Researcher: The target is a PIN domain containing protein from Methylacidiphilum: MANTSRNSLPLLVIDGYNVIHAWNDLKVAQRQSLRKARELLIERLSILHDLEIYQVVLVFDGKSPEPVAIPPVSDDFIIVFSPKGMSADGLIEKYVNESVARRQVMVVTSDLEEKRQVESMGAFCMSPEWLQQELAYRQDDFKILLEKVHHNSRL

The starting design is a 69-residue minibinder: MKPVTRDELLRGLEDLRAIAERLGREDRAEQADALHRELAAGSSPASMRRAARILRRIYYELERIERAQ

The two are predicted to dock like this:
């Protein structure tokens, strides 16, 4: 039986390297290790997954002839490398095209050409700055939840 | 960006256990306690994310049970 709340969640499609280059501390981490920068980004995005407010697709450019998916932590957090010959933008557009008729699709990138493209397909485009603010806001929501749990435990 | 700390999750799981016990849900109290033991022994970003997700899910279940009483 399909979970209707999961099927109604917005799809958040993130251009991984675009975000890494936009966030100063991740850009610095990338100079030491691209793998480390990706791991840090994944860790930060975990709050969106933990609160079940988005289905997240994190897209990176890859080098394999086929798309490579990293095993997800859950069904709500997909990490995929685009295949050789397809840019991250191409894979992002594929997700948008397959999804926009059935659910809200939000794409995170600062690339103005990609913004124009995904918006013409019916998706919303959000900046890496918006993503930083959304993460900070949602972290506060979970701490508010913990305060509620604590208060209830004393009744 | 300040993520939830391990100590905050541990405290939340203790509080969750107390709620579950009050509502007669020993199954959920045991689940909270098991997660608490796992995190107390050691944590990773992945185990913390899992614990947070489960804590949220159990709390809303217990809240619904409480309202029905």
């Amino acid at each position: 039986m399909a979970n209707t709340s999961r099927n109604s969640l917005p799809l958040l499609v993130i251009d991984g390297y675009n975000v890494i280059h936009a966030w100063n501390d991740l850009k610095v981490a990338q100079r030491q290790s691209l793998r480390k920068a990706r791991e840090l980004l994944i860790e930060r995005l975990s709050i969106l997954h933990d609160l079940e407010i988005y289905q997240v697709v994190l897209v990176f450019d890859g080098k394999s002839p086929e798309p490579v998916a990293i095993p997800p932590v859950s069904d709500d957090f997909i990490i995929v490398f685009s295949p050789k010959g397809m840019s991250a933008d191409g894979l992002i557009e594929k997700y948008v095209n397959e999804s926009v008729a059935r659910r809200q699709v939000m794409v995170v990138t600062s690339d103005l050409e990609e913004k124009r493209q995904v918006e013409s397909m019916g998706a919303f485009c959000m900046s890496p700055e918006w993503l930083q603010q959304e993460l900070a806001y949602r972290q506060d929501d979970f701490k508010i939840l913990l305060e509620k749990v604590h208060h209830n435990s004393r009744l | 960006m300040k993520p939830v700390t391990r100590d905050e999750l541990l405290r939340g799981l203790e509080d969750l256990r107390a709620i579950a016990e009050r509502l007669g849900r020993e199954d959920r109290a045991e689940q909270a306690d098991a997660l608490h033991r796992e995190l107390a022994a050691g944590s990773s970003p992945a185990s913390m994310r899992r614990a947070a997700r489960i804590l949220r899910r159990i709390y809303y279940e217990l809240e619904r049970i409480e309202r029905a009483q």

Where do they meet?

Modeller: Binder helices 1 and 3 lie against the target's C-terminal helix, covering its Phe142, Leu145, Leu146 and Val149. Helix 3 also reaches the target's stretch from Glu43 to Leu51. All structures and effects here are computed, not measured by experiment.

Researcher: With that design as the baseline, is M1N favourable or unfavourable for binding?

Modeller: Neither; it is predicted to be neutral. At the binder's N-terminus, Met1 rests on the target's Leu135, while Asn1 only grazes its Asp140. That greasy contact seems dispensable.

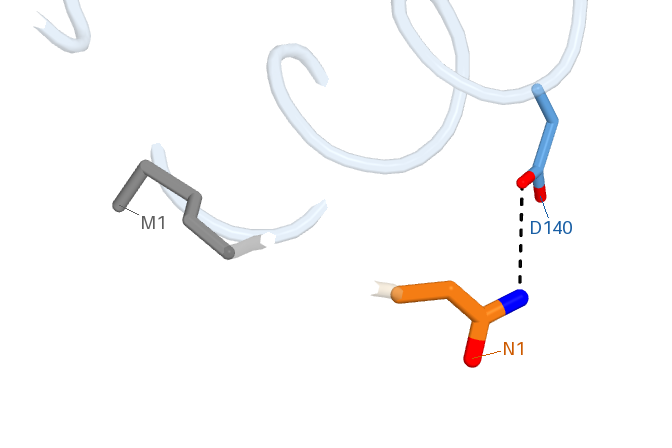
M1N near target Asp140, with the old binder overlaid on the new pose; old side chains are gray, new ones orange and target residues blue. The close-ups each come from a single predicted structure, whose polar contacts are dashed; some don't hold up in repeat predictions, and the text doesn't count them.

Researcher: Would you expect P45R to destabilise the complex?

Modeller: No, predicted stability stays about the same. Either residue at this helix 3 position lies against the target's Glu43. The binder's Arg49 gains a salt bridge to target Asp50, without evident benefit.

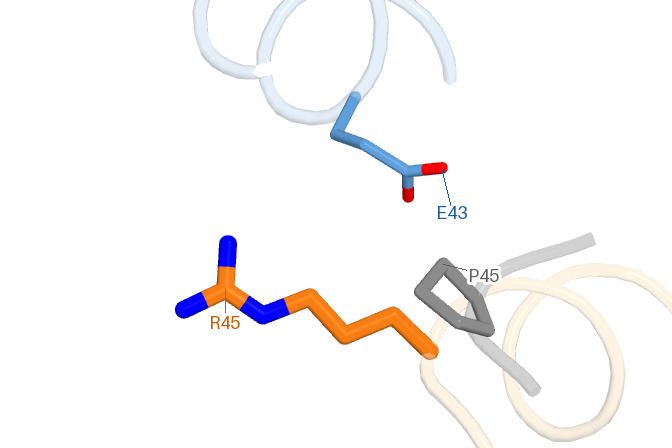
P45R beside target Glu43.

Researcher: Would the binder hold on more firmly with V4Q?

Modeller: No, less firmly, by prediction. Val4, in the binder's N-terminal loop, nestles against the target's Phe142 and Lys143. The mutant has no reliable pose, but polar glutamine plausibly suits that aromatic surface poorly.

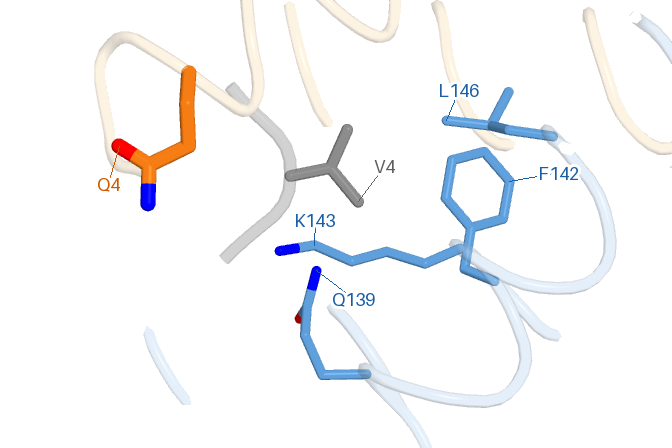
V4Q overlaid on the earlier pose, with target Gln139, Phe142, Lys143 and Leu146.

Researcher: Are R22H, R56E and E66A together favourable?

Modeller: They are predicted to be unfavourable. In the baseline, Arg22 on helix 1 and Glu66 on helix 3 hydrogen-bond to the target's Asn152, while Arg56 on helix 3 bonds to its Leu51 backbone. The mutant's placement is uncertain. Glu56 might be repelled by the target's Asp50 and Glu52, but no single mutation can be blamed.

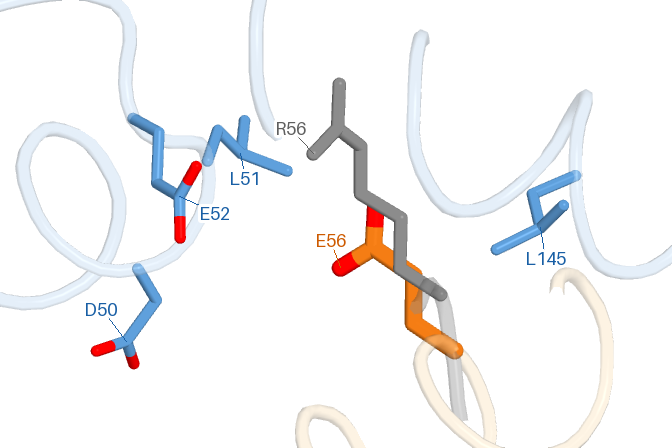
R56E with target Asp50, Leu51, Glu52 and Leu145.

Researcher: Would D15A with Y59F destabilise the complex?

Modeller: No, stability likely stays the same in the model. On helix 1, Ala15 still touches the target's His150 but lacks aspartate's hydrogen bonds to it and Ser153. On helix 3, Phe59 keeps tyrosine's contacts with target Leu145, Val149 and Asn152 and adds Lys148. Either both mutations are mild or they offset each other.

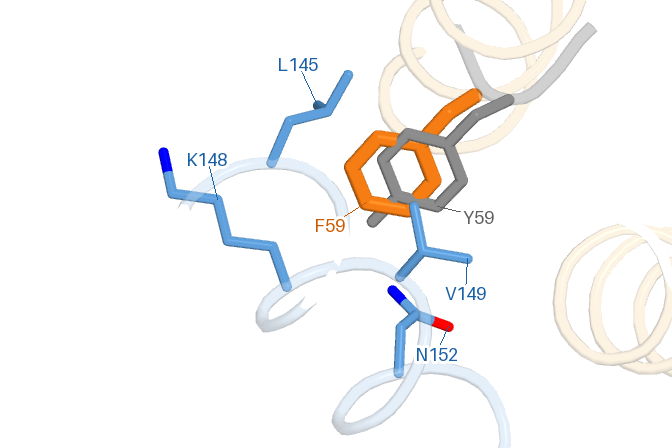
Y59F with target Leu145, Lys148, Val149 and Asn152.

Researcher: Would E66D give a firmer hold?

Modeller: No, the predicted hold is about as before. The shorter aspartate hardly reaches the target's Asn152, so glutamate's hydrogen bond there appears to matter little.

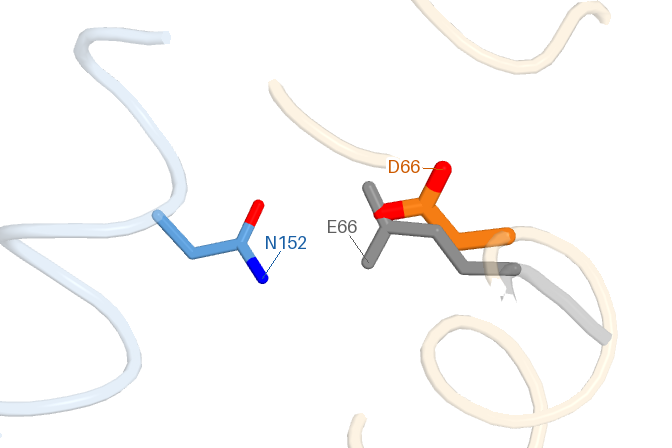
E66D near target Asn152.

Researcher: How do D15I, R49F and R56K together affect binding?

Modeller: Unfavourably, the prediction says. Isoleucine cannot make Asp15's hydrogen bonds, phenylalanine replaces Arg49 beside the target's polar Ser46, and lysine has less reach than Arg56. With no dependable pose, the cause stays open.

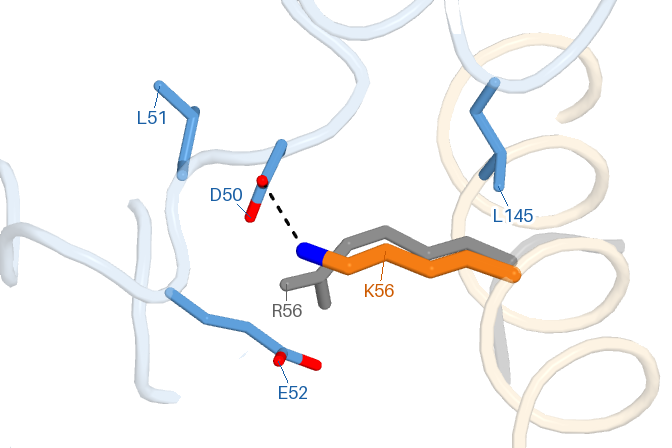
R56K with target Asp50, Leu51, Glu52 and Leu145.

Researcher: Do you expect P3Y to destabilise the complex?

Modeller: No, it is predicted to stabilise it. Pro3, in the binder's N-terminal loop, only brushes the target's Gln139 and Lys143. Tyr3 settles against target Ile47, Gln139 and Phe142 and hydrogen-bonds to Asp50, although binder Val4 leaves Lys143. A ring with a polar tip seems well matched to a greasy patch edged by an acid. This becomes the baseline.

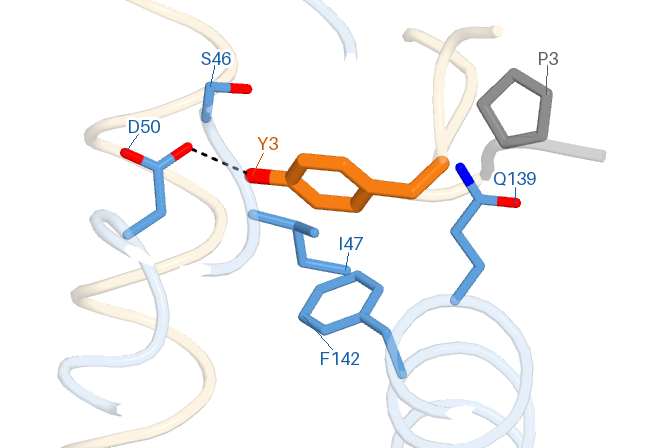
P3Y with target Ser46, Ile47, Asp50, Gln139 and Phe142.

Researcher: Would the binder grip more firmly with R49H, R56F and Y60L, all on helix 3?

Modeller: Yes, the predicted grip is firmer. Where Arg49 just leans on the target's Asp50, His49 hydrogen-bonds to its Glu43, Ser46 and Asp50. Phe56 gives up the backbone bond but lies against target Leu51, Glu52 and Leu145. Leu60 loses tyrosine's contact with Leu145, and a few contacts with target Asn152 and Phe142 also go. The histidine's bonds may explain the gain, though nothing isolates them. All three mutations join the baseline.

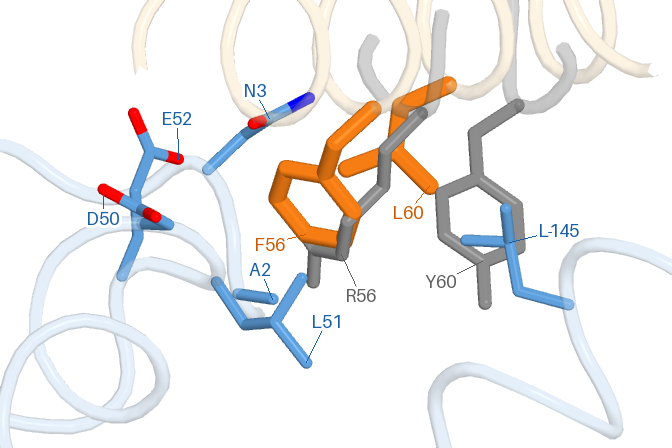
R56F and Y60L with target Ala2, Asn3, Asp50, Leu51, Glu52 and Leu145.

Researcher: Is G12V favourable or unfavourable?

Modeller: It looks neutral in the prediction. On helix 1, valine reaches the target's Leu146, which glycine scarcely touches, and binder Leu16 meets target Val149. However, the binder's Leu9, Leu55 and Tyr59 each lose a contact, so the added bulk seems merely to redistribute packing.

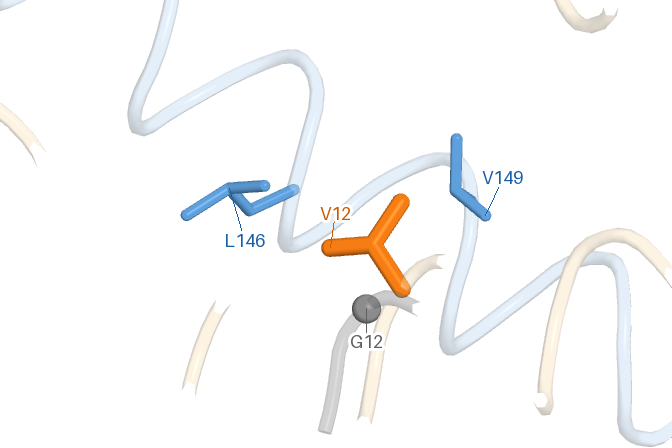
G12V with target Leu146 and Val149.

Researcher: Would M1R with R57Y destabilise the complex?

Modeller: Yes, a large destabilisation is predicted. Met1 barely meets the target in this baseline, but Arg57 on helix 3 forms a salt bridge with its Glu52, which tyrosine cannot do. That loss is a plausible cause, though the mutant has no trustworthy pose and Arg1 may contribute.

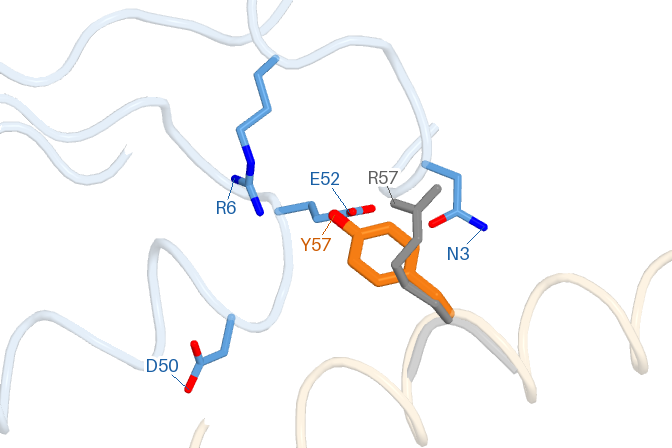
R57Y overlaid on the earlier pose, with target Asn3, Arg6, Asp50 and Glu52.

Researcher: Would M1L, Y3F and R22I together tighten the hold?

Modeller: No, the predicted hold is far weaker. Leu1 finds no lasting contact. Phe3 keeps the ring's packing and gains a backbone bond to target Lys143, but has no hydroxyl for Asp50. Ile22 only skims target Ser153, where arginine bonds to the backbone of Asn152 and Leu155. The lost polar anchors could each be responsible.

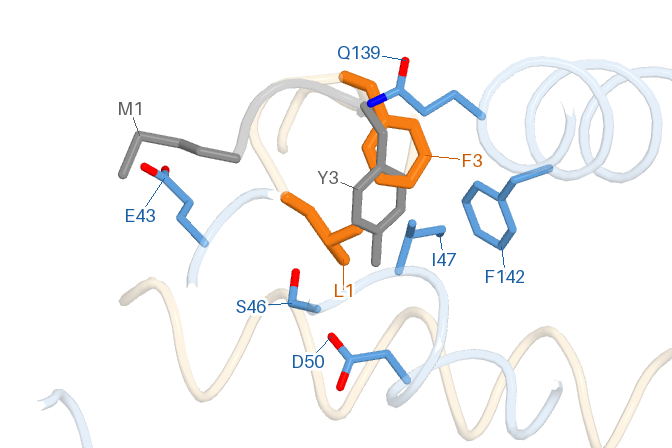
Y3F and M1L with target Glu43, Ser46, Ile47, Asp50, Gln139 and Phe142.

Researcher: Is V4I with E63M favourable for binding?

Modeller: It is predicted to be strongly unfavourable. Ile4 extends valine's contact with target Phe142 to Lys143 and Leu146, and Met63 on helix 3 reaches target Asn152, where glutamate has no steady partner. But binder Tyr3 loses Ile47, Phe142 and its bond to Asp50. Perhaps the bulkier neighbour dislodges it, though the two mutations are not separated.

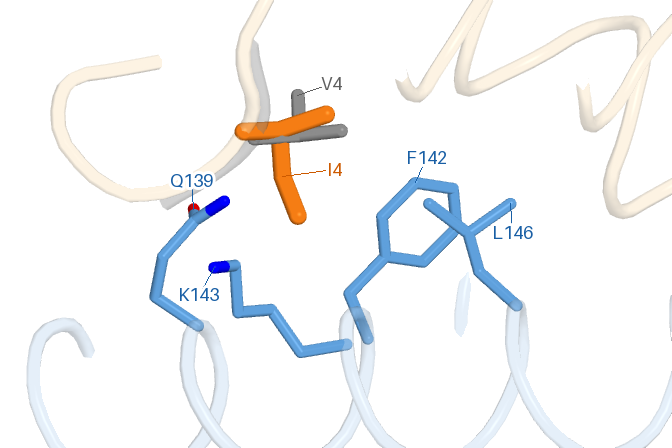
V4I with target Gln139, Phe142, Lys143 and Leu146, the old binder overlaid on the new pose.

Researcher: Would you expect Y3V, F56R and L60V to destabilise the complex?

Modeller: Yes, greatly, according to the model. Val3 retains none of tyrosine's hold, only glancing off the target's Gln139 and Lys143. Arg56 keeps Leu145 and forms a salt bridge with target Glu52, while neither residue at position 60 makes steady contact. Losing the tyrosine is the likeliest explanation.

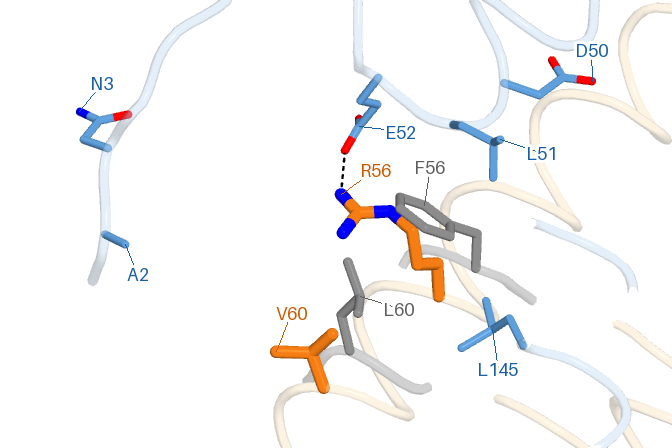
F56R and L60V with target Ala2, Asn3, Asp50, Leu51, Glu52 and Leu145.

Researcher: Would helix 1 hold on more firmly with D15E, L16Q and I19A?

Modeller: No, the binder is predicted to hold far less firmly. The baseline's Asp15, Leu16 and Ile19 surround the target's Val149, with Asp15 bonding to its His150 and Ser153. The mutant cannot be placed with confidence, but a longer acid, a polar glutamine and a small alanine may leave that valine poorly covered.

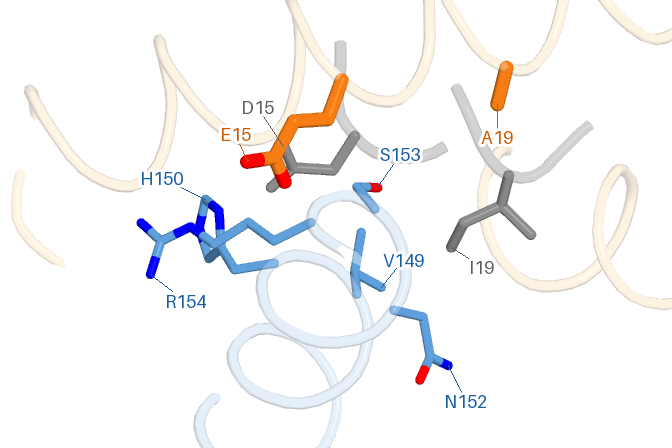
D15E and I19A with target Val149, His150, Asn152, Ser153 and Arg154.

Researcher: Is I19L with F56R favourable or unfavourable?

Modeller: Favourable, as predicted binding goes. Leu19 stays on the target's Asn152 and Ser153 but leaves Val149, which binder Leu16 now covers. Arg56 keeps phenylalanine's packing on target Leu51 and Leu145, adding a hydrogen bond to the Leu51 backbone and a salt bridge to Glu52. Binder Ala52 regains target Phe142, while Asp15 loses Ser153. Neither mutation earns sole credit, but this suggests F56R was not the main fault alongside Y3V and L60V. Both are kept.

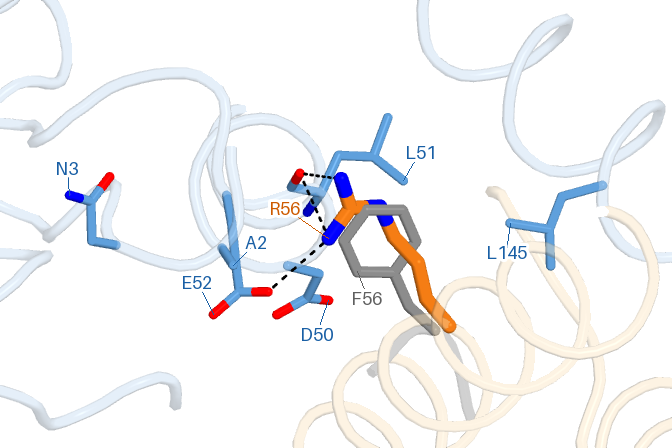
F56R with target Ala2, Asn3, Asp50, Leu51, Glu52 and Leu145.

Researcher: Which design is best overall?

Modeller: That mutant, which carries P3Y, I19L, R49H and Y60L, with Arg56 restored. Its interface is modelled confidently, and it is predicted to bind far better than the start: MKYVTRDELLRGLEDLRALAERLGREDRAEQADALHRELAAGSSPASMHRAARILRRIYLELERIERAQ

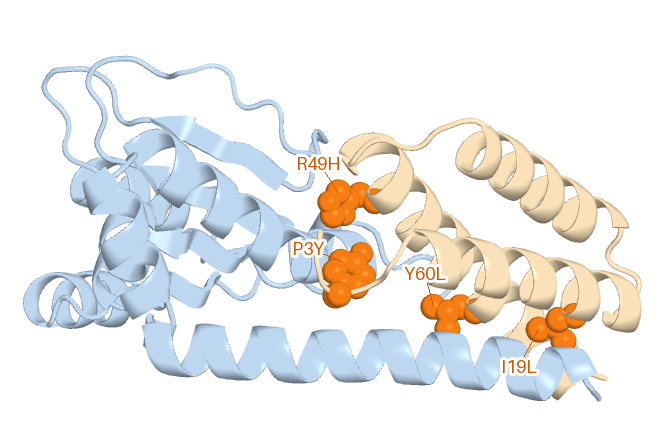
The final complex, with the target pale blue, the binder pale orange and side chains that differ from the start as orange spheres.

Researcher: What does this target want from a binder?

Modeller: The predictions favour tyrosine at binder position 3, with its ring on the target's Ile47 and Phe142 and its hydroxyl at Asp50. This is the only gain traced to a single mutation. Beside it, they favour a compact valine at position 4.

Along the target's C-terminal helix, they favour hydrophobic cover from binder Leu9, Leu16, Leu19, Ala52, Leu55 and an aromatic ring at 59, with Arg22 bonding to the backbone at the helix's end. Facing the target's acidic Asp50 and Glu52, they favour hydrogen-bond donors and positive charge, supplied by binder His49, Arg53, Arg56 and Arg57.

Binder positions 1, 12, 45 and 66 each tolerate the single substitution tried. The predictions argue against glutamine at 4 and, less certainly because the mutations come in groups, against removing or crowding Tyr3, losing the arginines at 22 and 57, placing an acid at 56, or thinning the hydrophobic cover at 16 and 19.